# Recognizing a Strand Edge and Aromatic Patch on a DUF2584 Protein

The surface covered here combines the edge of a β-strand, a group of loops rich in aromatic side chains, and part of a C-terminal helix. It belongs to a DUF2584 family protein from Bacillota. An 86-residue minibinder meets it mainly with an N-terminal loop, a short strand and its second helix.

Target sequence: MGMIIEFNWFMVVANENKILEEQENLFYTIKSEKRIYPIGFQIPLIVKEQGCIGMIKVLKTVINEKETRIYFNKTESFDMKSAVATHYYERYLDFKKREKEINP

Starting binder: HFYNLRIGVDLKRIKEEYGAAAVEEVLEGLQEIVNLVAALNEVDESDPNKKAEAEKLKAQIRRKAKELEDKYGKKGLLKIDLGEIN

Predicted starting complex, target first:
Amino acid sequence: MGMIIEFNWFMVVANENKILEEQENLFYTIKSEKRIYPIGFQIPLIVKEQGCIGMIKVLKTVINEKETRIYFNKTESFDMKSAVATHYYERYLDFKKREKEINP
Amino acid sequence: HFYNLRIGVDLKRIKEEYGAAAVEEVLEGLQEIVNLVAALNEVDESDPNKKAEAEKLKAQIRRKAKELEDKYGKKGLLKIDLGEIN
Repeated sequence: MGMIIEFNWFMVVANENKILEEQENLFYTIKSEKRIYPIGFQIPLIVKEQGCIGMIKVLKTVINEKETRIYFNKTESFDMKSAVATHYYERYLDFKKREKEINP
Repeated sequence: HFYNLRIGVDLKRIKEEYGAAAVEEVLEGLQEIVNLVAALNEVDESDPNKKAEAEKLKAQIRRKAKELEDKYGKKGLLKIDLGEIN
């Protein structure tokens, strides 16, 4: 079983319901496949086709045969229409465009 | 500047060929590379005082990638495409 690991600079969820709280300010989400995130670094939290809603810091990942559980704190909250949220969402879209060009 | 990379890995074949400990070594090594690239992406390369830091991080990334590929990259089991970091 081979896999291609894309660099996960963004936490992307289909909707906010994919984010669960295990305890106060300890959130997680589950992704299919083995995935690697930068640990200890802030990355944008993206709601697909809506925008960036904040920043998270990834604390750890639990990787098994079919999925990855990613634990994080929410470090900042943004209004999706704010300049900072728009900036990060545009970075995410640019990253996706460049990724598509490299990995057709 | 936003550095990216692509990793192709066959963990099942690595486990079959080298054992479960090798799978853990590969995952830990890839985690180190991802964290180094994250650190590189935080460096402001427009600051001439930070350019040497960026080059040191690139060298670390290249060295870690080469170490893993030398050990586990035969037969196409692991390939680390460093893109613009090379």

None of these binders has been made or assayed, and both structures and outcomes are computed. Each round applies several mutations to the current lead, the best design so far, and they carry forward only if the variant replaces it.

## The binder's strand and its flanks

Round 1 introduces G8K+K58I+L77M. Gly8, in the binder's strand, only grazes target Met3 and Ile4, while Lys58 in the third helix and Leu77 in a loop make no lasting target contact. The predicted annotation is affinity-enhancing, and the variant becomes the current lead. Lys8 makes the same light contacts, and the other new residues stay off the interface. Contacts do not explain the gain, although replacing a flexible glycine may steady the strand.

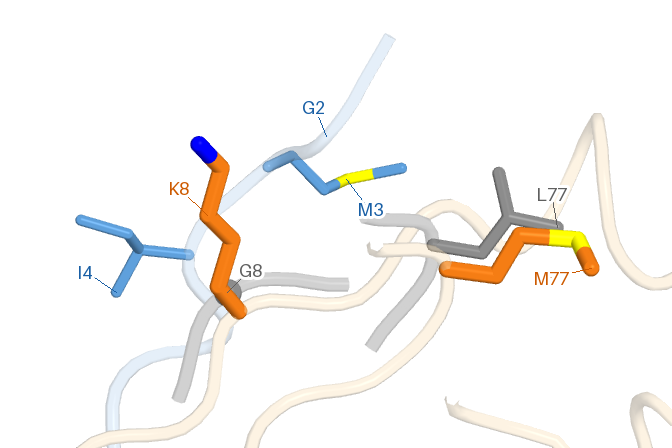
G8K and L77M, with target Gly2, Met3 and Ile4; in close-ups, old side chains are gray, new ones orange and target residues blue. Throughout, dashed lines are the polar contacts of just the one model drawn; some don't hold up in repeat predictions, and the text doesn't count them.

Round 2 tries I7E+D10F+N35F. Binder Ile7 pairs its backbone with target Ile5 and rests on target Phe7. Binder Asp10 lies against target Met1 and Gly2, hydrogen-bonding to the former's backbone. Asn35, in the second helix, bonds to the backbone of target Ile39 and touches target Phe41. These mutations are predicted to strongly disfavor complex formation. No reliable binding arrangement emerges, perhaps because a charge enters a nonpolar site while phenylalanines remove hydrogen-bonding groups.

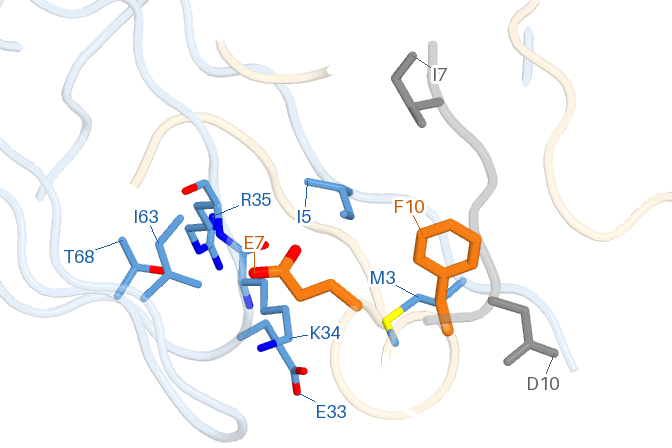
I7E and D10F, laid onto the earlier design's pose, with target Met3, Ile5, Lys34 and Arg35.

Round 3 brings L5P+R13K+A21E. Leu5, in the binder's N-terminal loop, leans on target Phe7, whereas the binder's helical Arg13 and Ala21 have no steady partner on the target. With these mutations, the binder is predicted to grip far better, and it becomes the current lead. Pro5 keeps the Phe7 contact, and binder Ile33, Val34 and Ala38 newly reach target Phe7, Tyr37 and Trp9, respectively. Proline may stiffen the loop in a shape that lets the helix settle, though its effect is not isolated.

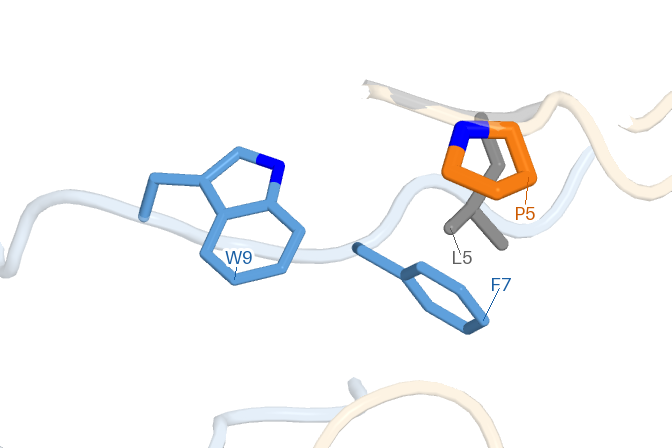
L5P beside target Phe7 and Trp9.

Round 4 tests V9Y+D10S+L30F+Q31Y. Binder Val9 pairs with the backbone of target Met3 and touches target Ile5, while binder Asp10 covers target Met1 and Gly2. In the second helix, Leu30 meets target Ile36, and Gln31 bonds to the backbone of target Tyr37 while lying on target Ile39. The computed annotation is strongly affinity-reducing. The variant cannot be placed with confidence; the added rings may be too bulky for these sites.

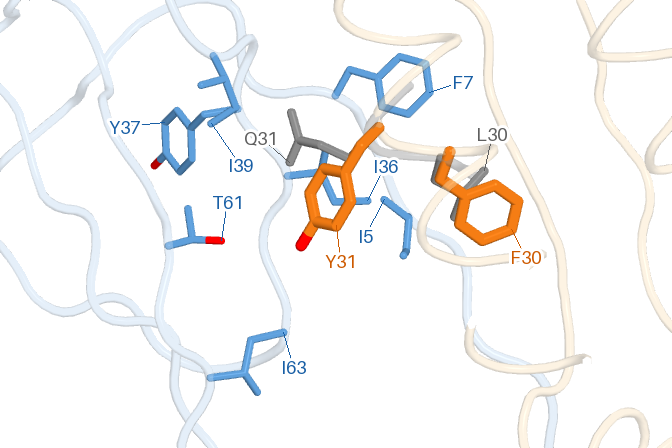
Q31Y and L30F with target Phe7, Ile36, Tyr37 and Ile39.

Round 5 makes P5M+V9H+L11D+A39F. Binder Pro5, Val9, Leu11 and Ala39 touch target Phe7, Ile5, Lys34 and Phe41, respectively. The combination is expected to disfavor complex formation. His9 preserves the strand pairing and Asp11 forms a salt bridge with target Lys34, but binder Ile33 and Val34 lose the contacts gained in round 3, and binder Asn4 loses a hydrogen bond to target Trp9. The new charge pair apparently does not repay a looser fit.

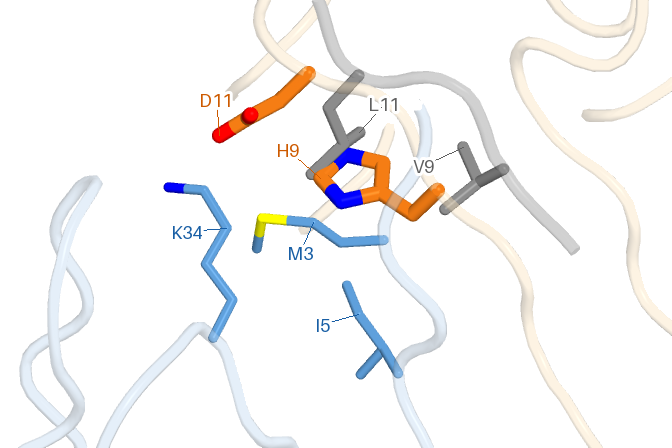
V9H and L11D with target Met3, Ile5 and Lys34.

## The binder's N-terminal loop

Round 6 introduces F2Q+Y3H+A39V. Binder Phe2 lies against target Trp9 and Phe95, its neighbor Tyr3 brushes the same tryptophan, and binder Ala39 touches target Phe41. With these changes, the modelled grip is far worse. Val39 keeps its contact and His3 remains peripheral, but Gln2 only skims target Trp9 and Arg91. Lost nonpolar packing at position 2 is the likeliest cause.

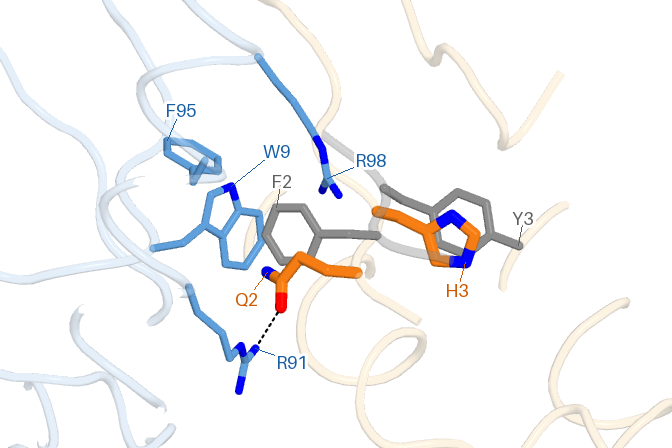
F2Q and Y3H with target Trp9, Arg91, Phe95 and Arg98.

Round 7 applies P5L+K8E+K75D. Binder Pro5 sits on target Phe7, binder Lys8 grazes target Met3 and Ile4, and Lys75 occupies a binder loop outside the interface. The predicted annotation is strongly affinity-reducing. Glu8 settles against target Ile4, but Leu5 has no steady contact, and the helix contacts from Ile33 to target Phe7 and Val34 to target Tyr37 vanish. Both departures from proline lose this packing, which suggests that it organizes its surroundings.

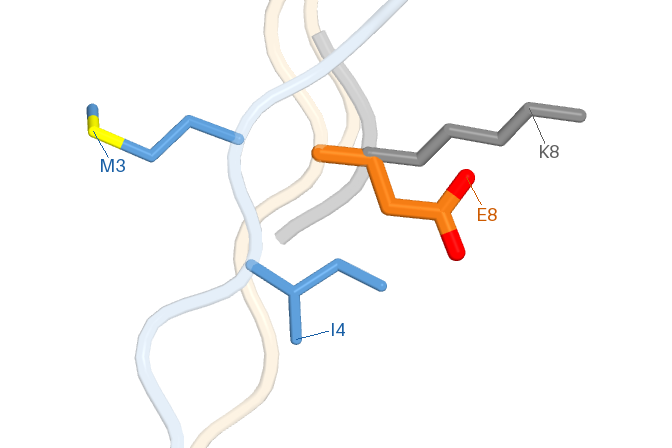
K8E beside target Met3 and Ile4.

## Where the binder's strand and helix meet

Round 8 tries I7L+L11F+N35R+N41E. Binder Ile7 covers target Ile5 and Phe7, and binder Leu11 meets target Lys34. In the second helix, Asn35 bonds to target Ile39 and Asn41 brushes target Trp9. The set is computed to strongly disfavor complex formation. Leu7 retains its packing but loses the backbone pairing, Arg35 makes no hydrogen bond, and binder Gln31 releases target Tyr37 and Ile39. These losses probably outweigh a new salt bridge between binder Lys15 and target Glu65.

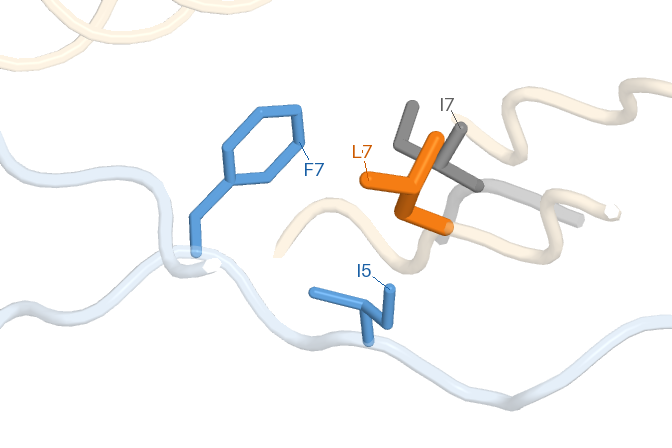
I7L with target Ile5 and Phe7.

Round 9 tests I7A+L30I+E42Y. Binder Ile7 rests on target Ile5 and Phe7, while binder Leu30 and Glu42 touch target Ile36 and Phe41, respectively. This variant is predicted to hold the target far less well. Ala7 keeps the backbone bond but no longer packs against target Ile5, and Ile30 trades target Ile36 for Phe7. Tyr42 reaches target Trp9, Pro44, Tyr88 and Arg91, yet these additions seem unable to offset thinner packing at the center.

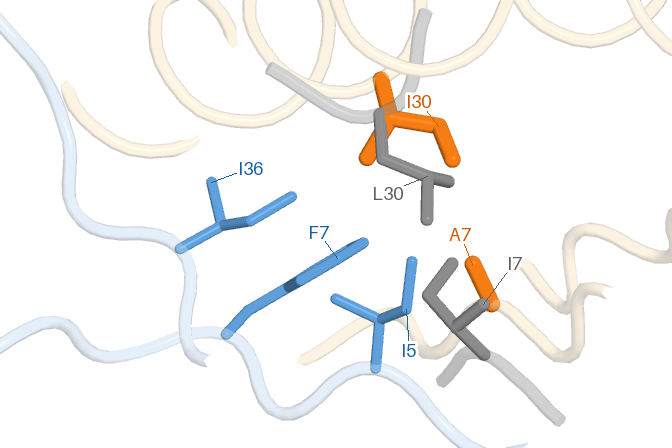
I7A and L30I with target Ile5, Phe7 and Ile36.

Round 10 makes N4Q+I7Y+D10Q. Binder Asn4 hydrogen-bonds to target Trp9, binder Ile7 pairs with target Ile5, and binder Asp10 covers target Met1 and Gly2. The modelled annotation is strongly affinity-reducing. Tyr7 stays paired and also touches target Glu6, but Gln4 loses the hydrogen bond, Gln10 leaves target Met1, and binder Phe2 leaves target Phe95. The larger side chains may push the loop out of position.

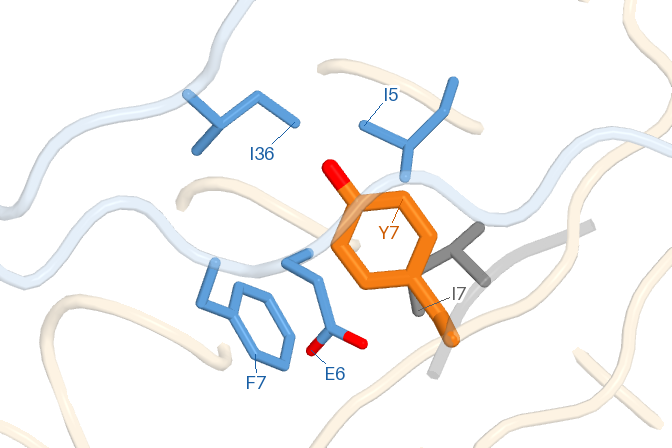
I7Y with target Ile5, Glu6, Phe7 and Ile36.

Round 11 combines I7Y+K8M+L30Y+A39Y. In the binder's strand, Ile7 covers target Ile5 and Phe7, and Lys8 skims target Met3 and Ile4. In its helix, Leu30 and Ala39 meet target Ile36 and Phe41, respectively. Complex formation is predicted to be strongly disfavored. Tyr30 hydrogen-bonds to the target backbone from Ile5 to Phe7, but Tyr7 loses target Phe7 and binder Val34 loses target Tyr37. Crowding by the tyrosines may cost more than the new bonds return.

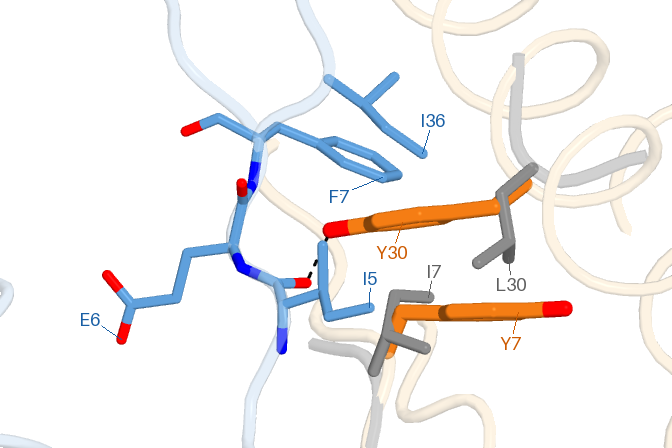
L30Y and I7Y with target Ile5, Glu6, Phe7 and Ile36.

Round 12 introduces I7V+I33R+V34A+N35K. Binder Ile7 and Ile33 share target Phe7, binder Val34 nestles among target Phe7, Trp9, Ile36, Tyr37 and Pro38, and binder Asn35 bonds to target Ile39. With these mutations, the expected grip is far weaker. No dependable complex emerges to inspect. Shrinking Val34 plausibly hollows out the nonpolar center, and the flanking positive charges would be costly to bury.

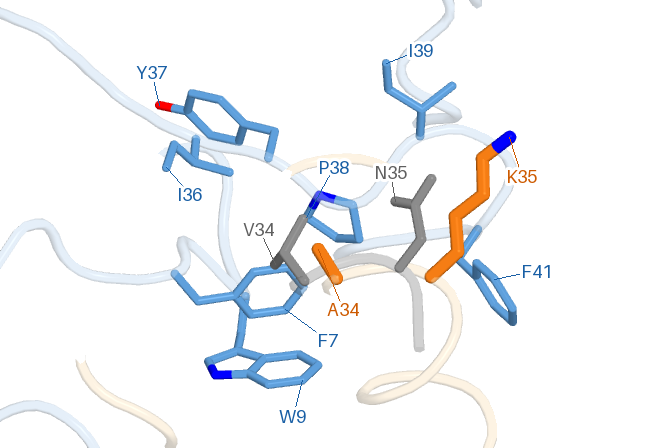
V34A and N35K with target Phe7, Trp9, Ile36 through Ile39, and Phe41.

## Around the target's Trp9

Round 13 applies F2Y+N35K+A38M. Binder Phe2 touches target Trp9 and Phe95, binder Asn35 bonds to target Ile39, and binder Ala38 fits against target Trp9 and Phe41. The computed annotation is strongly affinity-reducing. The binder shifts on the target: Tyr2 leaves Phe95 for a site including target Phe10, Pro44 and Tyr88, Lys35 lacks the hydrogen bond, and binder Ile7 unpairs from target Ile5. The added hydroxyl and the bulkier Met38 may encourage a placement that sacrifices these anchors.

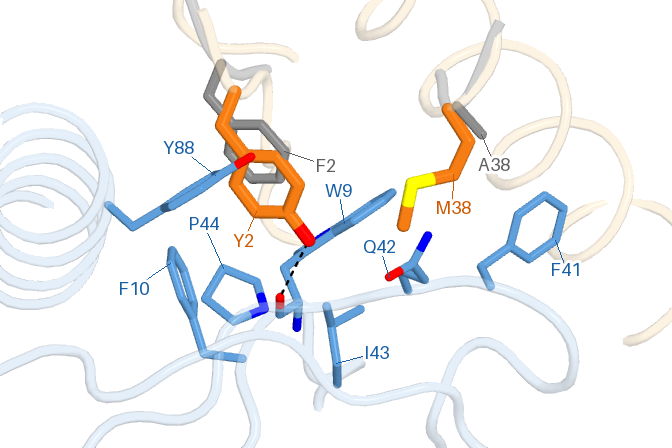
F2Y and A38M, with the old binder laid onto the new pose, near target Trp9, Phe10, Phe41, Pro44 and Tyr88.

Round 14 tries F2L+K12E+R62K+E84D. Of these binder residues, only Phe2 steadily touches the target, at Trp9 and Phe95. Lys12 and Arg62 sit in helices, and Glu84 in a loop. The mutations are predicted to favor complex formation, and the variant becomes the current lead. Leu2 keeps both partners and adds target Phe10, although binder Ala38 loses target Trp9. A flexible nonpolar side chain may fit better among these rings, but the other mutations could contribute.

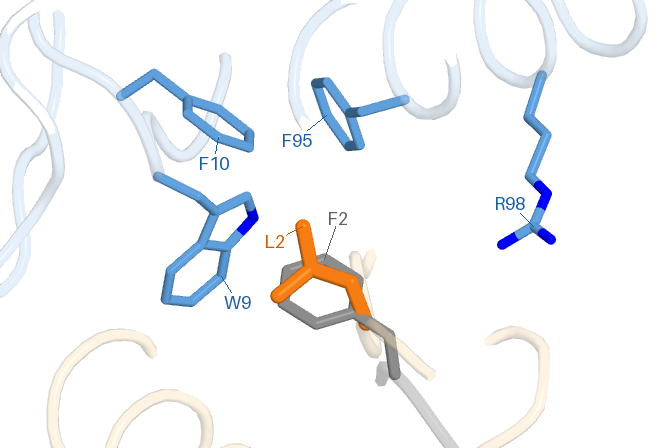
F2L with target Trp9, Phe10, Phe95 and Arg98.

Round 15 tests R6Q+I33R+V37Y. Binder Arg6 grazes target Ile102 and Asn103, while binder Ile33 and Val37 rest on target Phe7 and Trp9, respectively. With this set, the binder is modelled to grip far worse. Gln6 makes only glancing contacts, and Arg33 scarcely reaches target Phe7. Tyr37 touches both target rings, but binder Asn4 loses its bond to target Trp9. Charge and extra bulk probably suit this aromatic patch poorly.

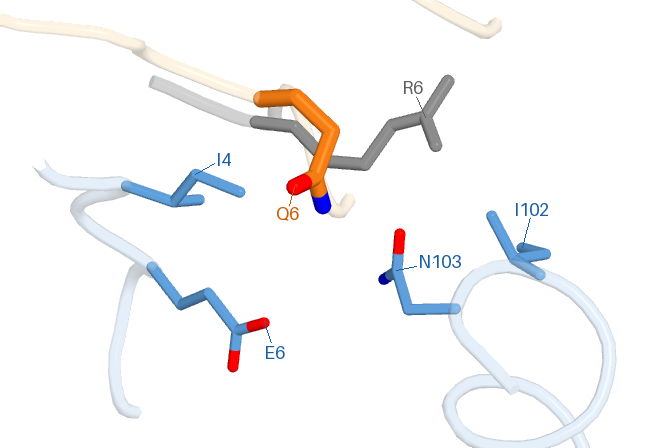
R6Q with target Ile4, Glu6, Ile102 and Asn103.

Round 16 makes Y3L+V34I+N35F. Binder Tyr3 brushes target Trp9, binder Val34 sits among target Phe7, Trp9 and Ile36 through Pro38, and binder Asn35 bonds to target Ile39. The predicted annotation is strongly affinity-reducing. The binder's placement is too uncertain for contacts to explain why. Phe35 cannot supply the amide's hydrogen bond, and even one extra carbon may crowd position 34.

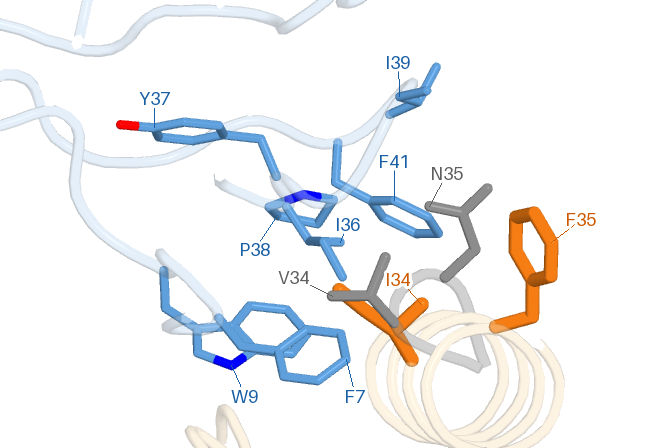
V34I and N35F with target Phe7, Trp9, Ile36 through Ile39, and Phe41.

## The whole interface

The best design overall comes from round 14 and carries G8K+K58I+L77M, L5P+R13K+A21E and F2L+K12E+R62K+E84D. It is predicted to bind far better than the starting binder, with a confidently modelled interface.

Final binder: HLYNPRIKVDLEKIKEEYGAEAVEEVLEGLQEIVNLVAALNEVDESDPNKKAEAEKLIAQIKRKAKELEDKYGKKGMLKIDLGDIN

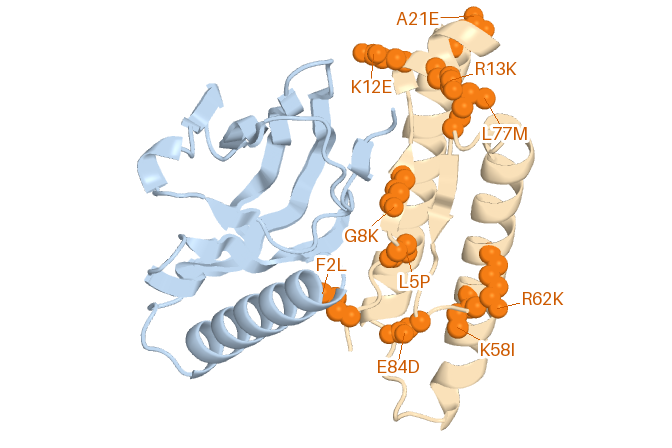
The final complex, with the target pale blue, the binder pale orange and side chains that differ from the start as orange spheres.

Because mutations always come in groups, preferences at single positions are inferences. The predictions favor a binder strand whose Ile7 and Val9 pair with the backbone of target Ile5 and Met3. Isoleucine appears well sized for position 7, where every smaller, larger, charged or differently branched replacement belongs to a poorer design. In the preceding loop, they favor nonpolar Leu2 among target Trp9, Phe10 and Phe95, the short amide of Asn4 bonded to target Trp9, and rigid Pro5 against target Phe7.

Along the binder's second helix, the predictions favor aliphatic Leu30, Ile33, Val34 and Val37 over the patch around target Phe7, Trp9 and Ile36, with small Ala38 and Ala39 against target Phe41. The amides of binder Gln31 and Asn35 anchor this helix to the backbone of target Tyr37 and Ile39. Designs fare best in the predictions when they avoid new rings or charges in this closely fitted center, and when they do not trade its hydrogen bonds for extra contacts at the rim.